Side-chain replacements in a nanobody modelled against an Imm63 family immunity protein

The surface covered by the binder, on an Imm63 family immunity protein from Burkholderiaceae, comprised a stretch of β-strands, the neighbouring helices and a loop. It offered exposed hydrophobic side chains among acidic and basic ones. The binder was a 117-residue nanobody. All structures and outcomes described here were computed, and none was measured.

Target sequence, possibly a single domain: MIEATAIQDQIYKLGNRAAIPKDLLLLRTVSVGDGTPHLELKNGEFHYVIAERGLEFSRRKTTDLDNFLYWFFEAICSRFSFEYELHHRIVGQDPRRIAFAKRIELMNLINPTWAAKAQDDISSILVSSPYNDDV

Starting nanobody: QVQLQESGGGLVEAGGSLRLSCLGSGLIYGLSVIGWFRQAPGKEREFVASIDRMFGHENYADSVKGRFTISRDNAKNTVYLQMSSLKPEDTAVYYCAGAKFFRGAVWGQGTQVTVSS

Here is the predicted structure of the unmutated complex.
């Protein structure tokens, strides 16, 4: 059974590849009550949990550490990508164009296999919700 | 800078349907998960349904499974709660809420749903 401290060490190594500040890479193992995702290890599963003020919003489970790490870093890269888009906004363009492109760039620095997976996920989103530059 | 505004509440007879809308005034993709909670008079606020931003994973409270469906329209920056087979027990103020990445949550002001028998 892998321990949370070993997972945390791996998160620091991976996040360093994209120069992500260590304070944003802290793996929480209990809810802090503010919607910050946390890890629960139980029954051989990694649970990725989002809760705020005692109210659980979401719980995802996997037996695969790589899947959990993908979720963890996808969230971080998405945050940075939307912050990046806010500072590089193009009026009359769907903000997802810049944000999605930036997310893939960051994921490539961290793990190219995850970047490919993120691209597939974005492609699926765009099938049901194509870019709309009429914004 | 995400703000959430609910609409679509109202009075409906038992067995009826309503669709709630949650319009984001910022980019709701900046929320890791977004969903619905409700609070009946004199009761604690409770989870109803949520949808994960990136992976589309839907979560439902047991009391609404099979009757309520959460969905999103990314182009309209909107999340919907389709409610069917409504019961008097579903009467509550419904809140749209979402968790920010890493810190904080956003809550709407609420919309009243009243189910008469």
């Amino acid at each position: 059974m892998i321990e949370a401290t070993a997972i945390q060490d791996q998160i620091y190594k991976l996040g360093n590849r994209a120069a992500i500040p260590k304070d944003l890479l802290l793996l929480r193992t209990v809810s802090v009550g503010d919607g910050t995702p946390h890890l629960e290890l139980k029954n051989g599963e990694f649970h990725y949990v989002i809760a705020e003020r005692g109210l659980e919003f979401s719980r995802r489970k996997t037996t695969d550490l790589d899947n959990f790490l993908y979720w963890f870093f996808e969230a971080i890269c998405s945050r940075f990508s939307f912050e990046y888009e806010l500072h590089h906004r193009i009026v009359g363009q769907d903000p997802r164009r810049i944000a999605f492109a930036k997310r893939i760039e960051l994921m490539n620095l961290i793990n190219p296999t995850w970047a490919a997976k993120a691209q597939d996920d974005i492609s699926s989103i765009l099938v049901s919700s194509p870019y709309n530059d009429d914004v | 800078q995400v703000q959430l505004q609910e609409s679509g509440g109202g009075l409906v007879e038992a067995g009826g349907s309503l669709r709630l809308s949650c319009l984001g005034s910022g980019l709701i993709y900046g929320l890791s998960v977004i969903g619905w909670f409700r609070q009946a008079p004199g009761k604690e606020r409770e989870f109803v349904a949520s949808i994960d931003r990136m992976f589309g994973h839907e979560n439902y409270a047991d009391s609404v499974k099979g009757r309520f469906t959460i969905s999103r329209d990314n182009a309209k920056n909107t999340v919907y709660l389709q409610m069917s087979s409504l019961k008097p027990e579903d009467t509550a103020v419904y809140y749209c809420a979402g968790a920010k990445f890493f810190r904080g949550a956003v809550w709407g002001q609420g919309t009243q749903v009243t189910v008469s028998s």

Residues are numbered sequentially along each chain, without an antibody numbering scheme. Each variant was made from, and compared with, the best design up to that point, called the working design.

R53T, in CDR2, improved predicted binding. The binder's Arg53 had formed a salt bridge with target Glu74 and a hydrogen bond with Ser78, but lay near the target's positive Arg103. Threonine made no lasting contact, while binder Tyr29 reached target Ile125 and binder Asp52 gained a hydrogen bond to target Ser58. Relief of repulsion or crowding may have outweighed the lost salt bridge. The variant became the working design.

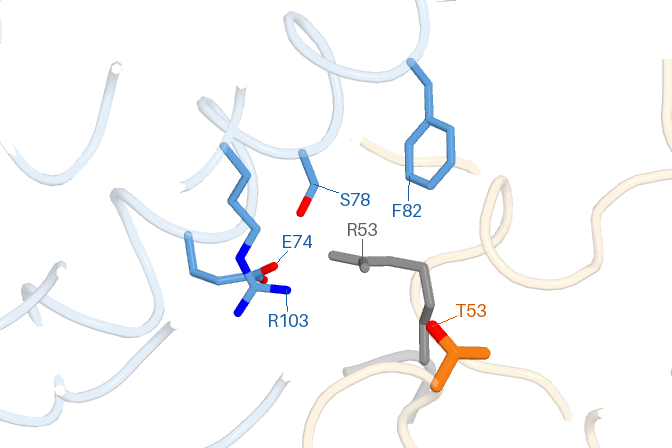
R53T beside target Glu74, Ser78 and Arg103, with the old side chain gray, the new one orange and target residues blue. Each close-up shows one of several predicted models, with close polar atoms joined by dashes; the text follows the consensus of the predictions, so the two can differ.

With G30I, D52E and F101Y, the modelled complex remained about as stable as before. In CDR1, Ile30 met target Phe82, where glycine had had no steady partner. Glu52 preserved the aspartate's bonds to target Ser58 and Arg60, and Tyr101 in CDR3 exchanged target Arg79 for Phe82. Binder Tyr29 left target Ile125, so gains and losses may have cancelled. The replacements were not kept.

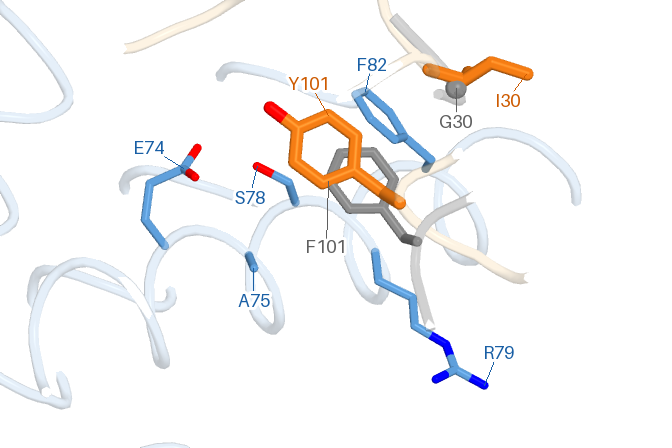
F101Y and G30I with target Ala75, Ser78, Arg79 and Phe82.

With V33P in CDR1, the binder's predicted hold loosened sharply. Proline lay against target Ile50, Phe57 and Ser58 just as valine had, so its own contacts did not explain the loss. Binder Asp52, however, lost its hydrogen bond to target Ser58. Proline restricts the backbone and lacks an amide hydrogen, and may have disturbed the surrounding structure. Val33 stayed.

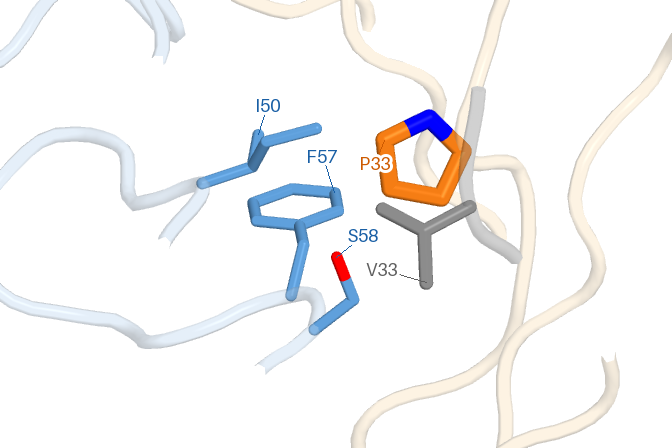
V33P with target Ile50, Phe57 and Ser58.

I28V, F55S and R103G together scarcely moved predicted binding. Position 28 made no regular contact in either form. Serine in CDR2 gave up the phenylalanine's packing against target Arg60, Tyr70, Trp71 and Glu74, while glycine in CDR3 removed a positive charge near target Arg79. Either the ring contributed little or its loss was offset. The working design was unchanged.

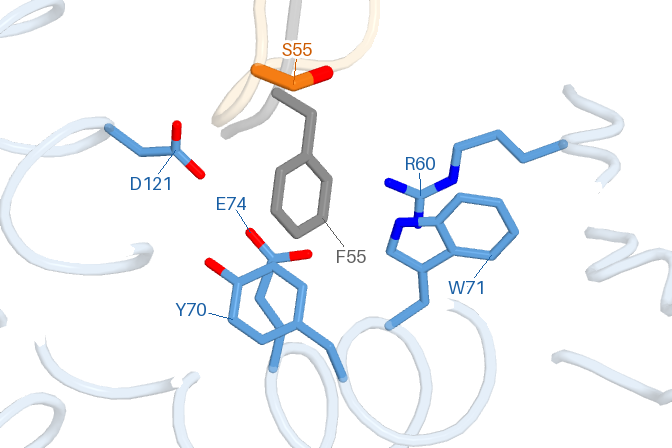
F55S with target Arg60, Tyr70, Trp71 and Glu74.

Owing to D52Q, the modelled complex weakened. Glutamine still rested against target Arg60, but lacked the aspartate's salt bridge to it and the hydrogen bond to target Ser58. A negative charge probably suited this spot beside an arginine, consistent with the earlier tolerance of glutamate. Asp52 was retained.

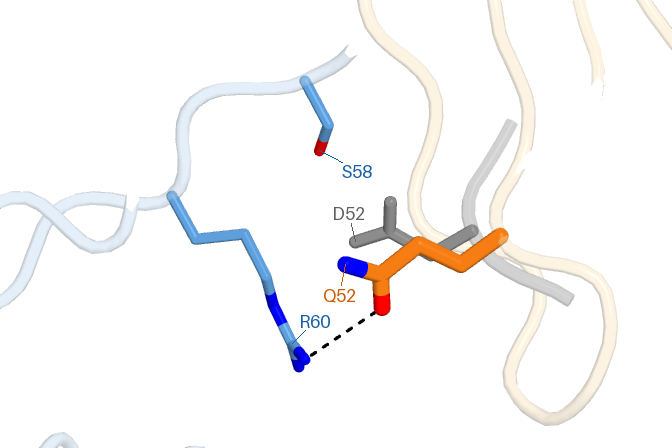
D52Q with target Ser58 and Arg60.

When G98L was present in CDR3, the predicted grip became much looser. Leucine, like glycine, only grazed target Phe57. Elsewhere, binder Phe101 gained contacts with target Pro37 and Ile50, and binder Asp52 lost its hydrogen bond to target Ser58. These shifts suggested that the loop had rearranged to accommodate a side chain. Glycine was kept.

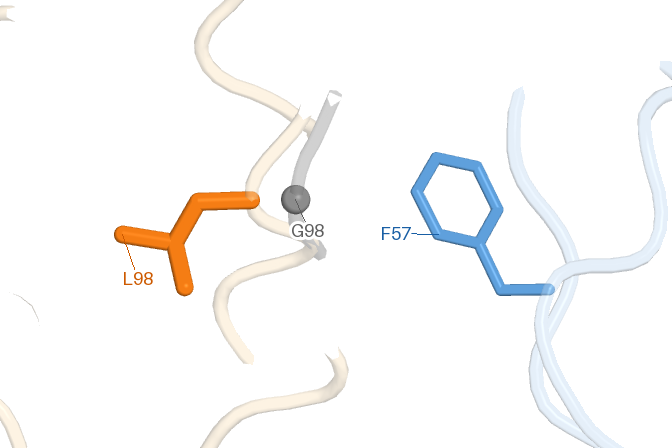
G98L beside target Phe57.

Y29N, S50D and F55Y greatly impaired predicted binding, and the variant could not be placed reliably on the target. Binder Tyr29 had lain against target Phe82, Arg96 and Ile125, Ser50 had hydrogen-bonded to the backbone of target Phe57, and Phe55 had sat by target Trp71. The new contacts were unknown, and no single replacement could be blamed. All were discarded.

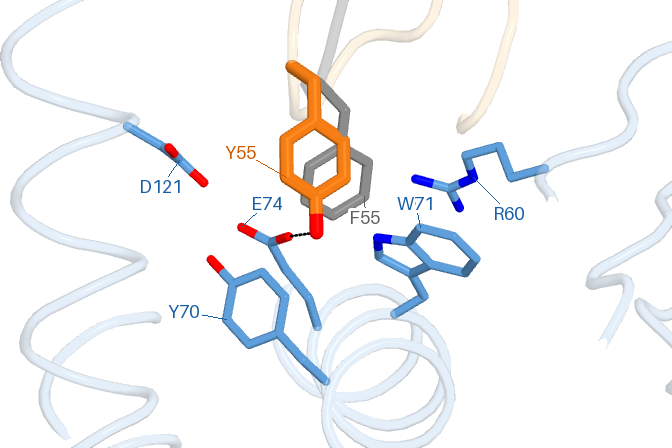
F55Y with target Arg60, Tyr70, Trp71 and Glu74.

Under L27K, M54Y and F55L, the computed complex weakened considerably. Leucine 27 had only brushed target Pro95; lysine reached Phe82 and Leu86 but brought its charge near the target's Arg89. Tyr54 met target Ser78 in place of Glu74 and Ile125, and Leu55 kept only Glu74 among the phenylalanine's partners. Repulsion and poorer packing could both have contributed. The variant was dropped.

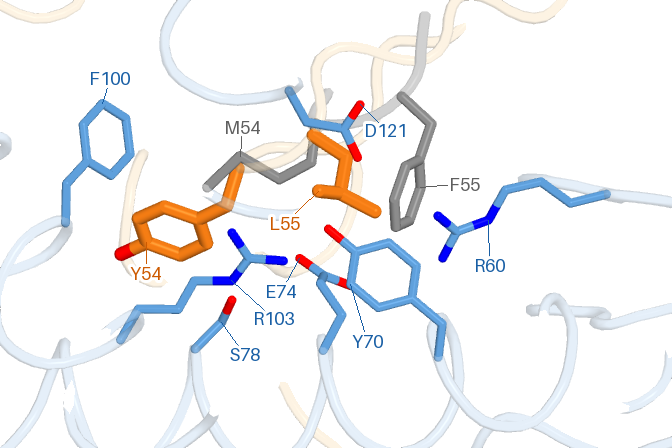
F55L and M54Y with target Arg60, Glu74, Ser78 and Phe100.

With M54W alone, the binder's hold was predicted to loosen. Methionine had reached from CDR2 to target Glu74 and Ile125, whereas tryptophan lay against Ser78, Phe100 and Arg103. Binder Tyr29 also lost target Ile125. A flexible chain seemed to fit between these helices better than a bulky ring, and Met54 remained.

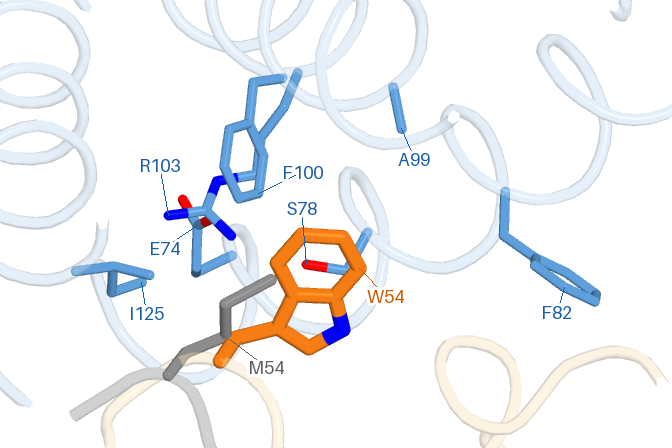
M54W with target Glu74, Ser78, Phe100, Arg103 and Ile125.

A97T, at the base of CDR3, reduced predicted binding. Both alanine and threonine touched target Phe57, but the binder's framework residue Trp107 lost contact with that ring. The larger, polar side chain may have fitted poorly in this hydrophobic cluster. Alanine was retained.

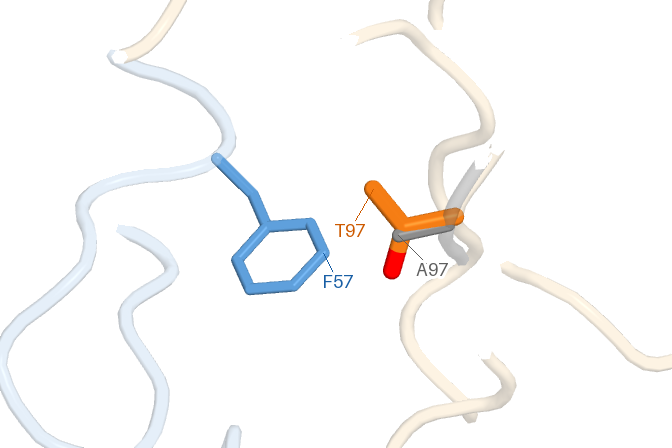
A97T beside target Phe57.

Owing to Y29L, N59A and G98R, the modelled complex was far weaker, with no dependable binding arrangement. The replacements removed the ring beside target Phe82, deleted the binder amide that had hydrogen-bonded to target Ser58 and the Arg59 backbone, and put a large side chain where leucine had already fared badly. Their effects could not be separated, and none was kept.

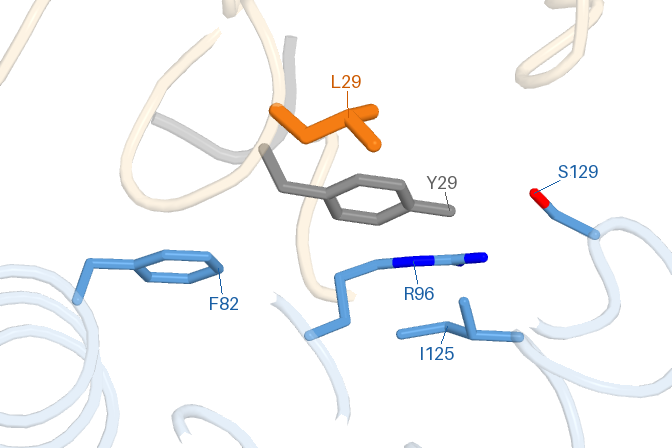
Y29L with target Phe82, Arg96 and Ile125.

With Y29K by itself, the predicted hold slackened greatly. Lysine still touched target Phe82 and formed a salt bridge with Glu85, but lost the tyrosine's contacts with Arg96 and Ile125 and approached the like-charged Arg89. The ion pair apparently could not replace a broad aromatic surface. Tyr29 stayed.

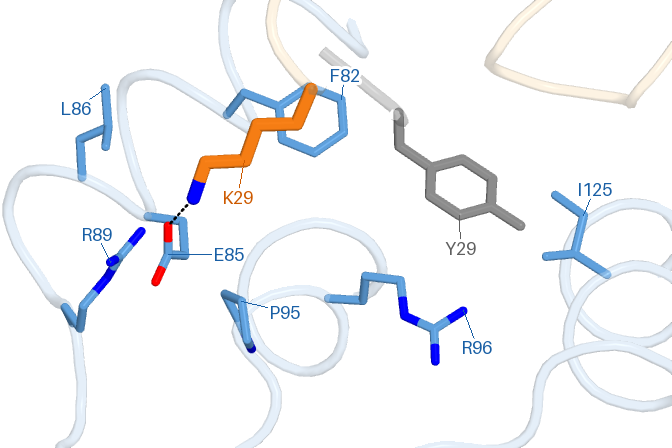
Y29K with target Phe82, Glu85, Arg89, Arg96 and Ile125.

D52Y, F55M and G98A impaired predicted binding. Tyr52 kept the hydrogen bond to target Ser58 and added contact with Ile50, but could not form a salt bridge with Arg60. Met55 moved away from target Tyr70 and Trp71 towards Arg103, Asp121 and Ile125, and Ala98 hardly met target Phe57. The lost charge and lost glycine were plausible causes, given the earlier single replacements. The working design stood.

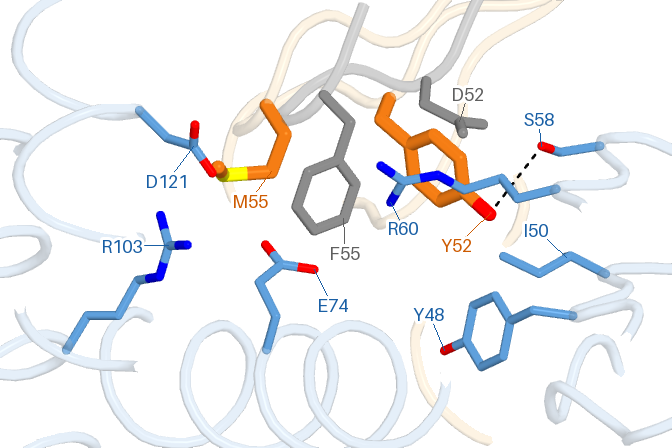
F55M and D52Y with target Ile50, Ser58, Arg60, Glu74 and Asp121.

With L27V, G98L and R103N, the computed complex became much weaker. Val27 lost the faint contact with target Pro95. Asn103 removed the charge near target Arg79 and formed a backbone hydrogen bond with target Asp34. Leu98 again only skimmed target Phe57, and the same contacts were lost elsewhere as with G98L alone, making it the likeliest cause. The variant was set aside.

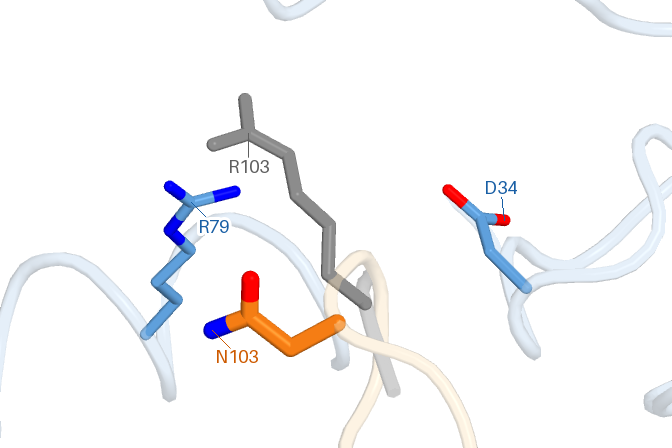
R103N with target Asp34 and Arg79.

When G30I, H57F and F101Y were combined, the predicted hold tightened greatly. Ile30 added packing on target Phe82. The binder's new Phe57, in CDR2, kept the histidine's contact with target Arg60 and also reached Trp71. Tyr101 stayed on target Ala75 and Ser78, left Arg79 and hydrogen-bonded to Glu74. G30I and F101Y had made little difference alongside D52E, so H57F may have mattered, or D52E may have masked a benefit. All three were carried forward.

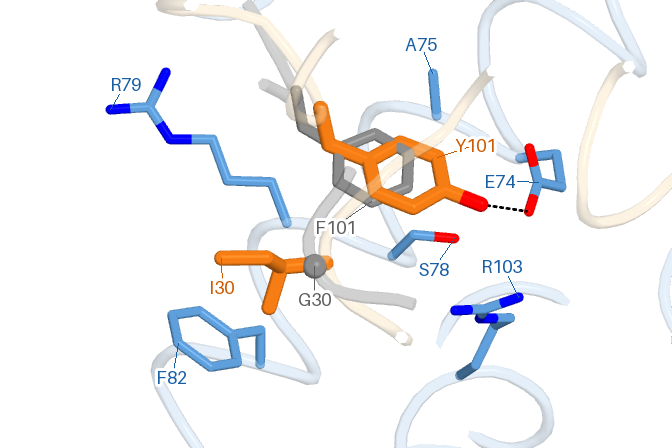
F101Y and G30I with target Glu74, Ala75, Ser78 and Phe82.

L27Q, Y29F and I30V, all in CDR1, left predicted binding about the same. Gln27 touched target Pro95 instead of Phe82, Phe29 kept Phe82 and Arg96 while losing Pro95, and Val30 stayed on Phe82. The tolerance of phenylalanine suggested that the ring at position 29 mattered more than the hydroxyl. The replacements were not adopted.

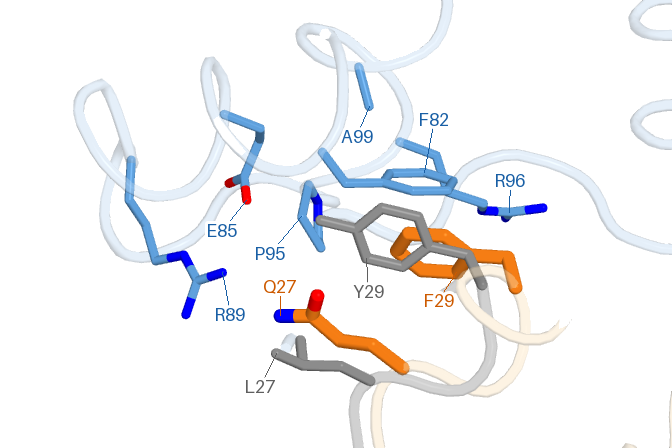
Y29F and L27Q with target Phe82, Pro95 and Arg96.

Owing to F55S, A99V and R103G, the modelled complex strengthened. Where alanine in CDR3 had touched only target Phe57, Val99 also reached Gly35 and Ile50. Ser55 gave up most of the phenylalanine's contacts, Gly103 retained only a light touch on target Asp34, and binder Tyr29 gained target Phe100 and Ile125. Fuller hydrophobic packing by valine was a plausible explanation, since the other two replacements had appeared in a neutral variant, though on a different background. This became the working design.

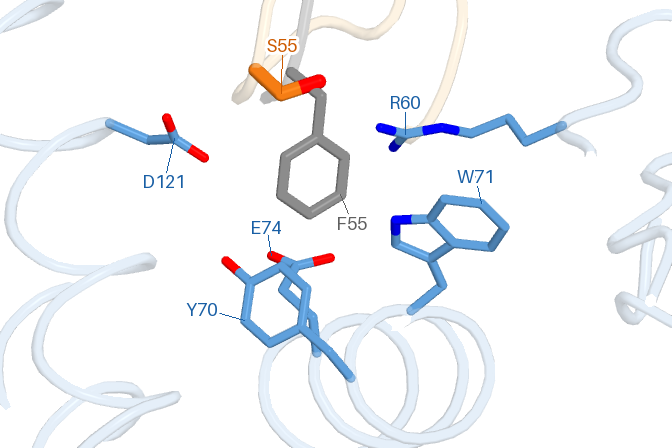
F55S with target Arg60, Trp71 and Asp121.

With Y29P, I30T and L31I in CDR1, the binder's predicted hold loosened drastically. Pro29 kept target Phe82 but lost Arg96, Phe100 and Ile125. Thr30 still met Phe82, and position 31 had no persistent partner before or after. Binder Leu27 also lost its target contacts. Removal of the ring, perhaps with a distorted loop, was the probable cause, and the variant was not kept.

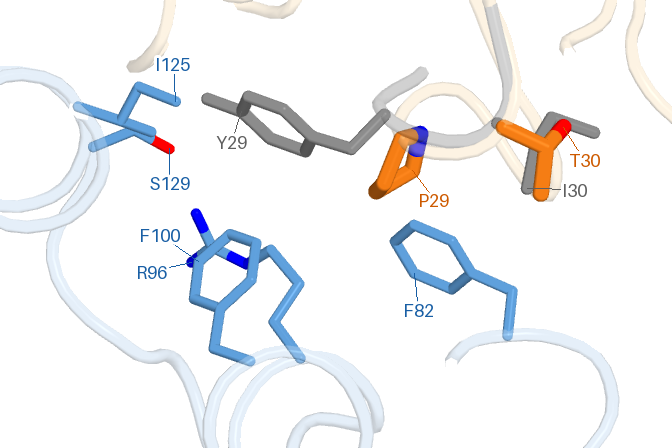
Y29P and I30T with target Phe82, Arg96, Phe100 and Ile125.

The best design overall therefore carried G30I, R53T, F55S, H57F, A99V, F101Y and R103G. It was predicted to bind far better than the starting nanobody, with a confidently modelled interface.

Final sequence: QVQLQESGGGLVEAGGSLRLSCLGSGLIYILSVIGWFRQAPGKEREFVASIDTMSGFENYADSVKGRFTISRDNAKNTVYLQMSSLKPEDTAVYYCAGVKYFGGAVWGQGTQVTVSS

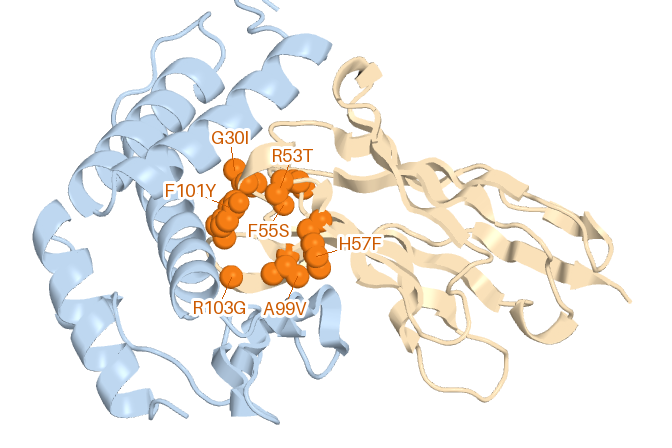
The whole final complex, with the target pale blue, the binder pale orange and side chains differing from the start shown as orange spheres.

On the target's helices, the predictions favored an aromatic ring at binder position 29, against Phe82, Arg96, Phe100 and Ile125. Binder Leu27, Ile30, Tyr101 and Phe102 also surrounded target Phe82, and a flexible methionine at 54 was preferred to tryptophan. On the strands, target Ile50, Leu55 and Phe57 were covered by the binder's hydrophobic Val33, Phe37, Phe47, Ala97, Val99 and Trp107, with binder Ser50 and Asn59 hydrogen-bonding to the backbone. Near target Arg60, the best design had phenylalanine at 57 and an acid at 52, although the latter made no steady contact in the final model. A large side chain at 55 was dispensable.

The predictions argued against losing the ring at 29 or the charge at 52, against proline at 33 and threonine at 97, and against replacing Gly98. They also suggested avoiding positive side chains near the target's arginines, even where a salt bridge was available. Preferences drawn from combined replacements remained the least certain.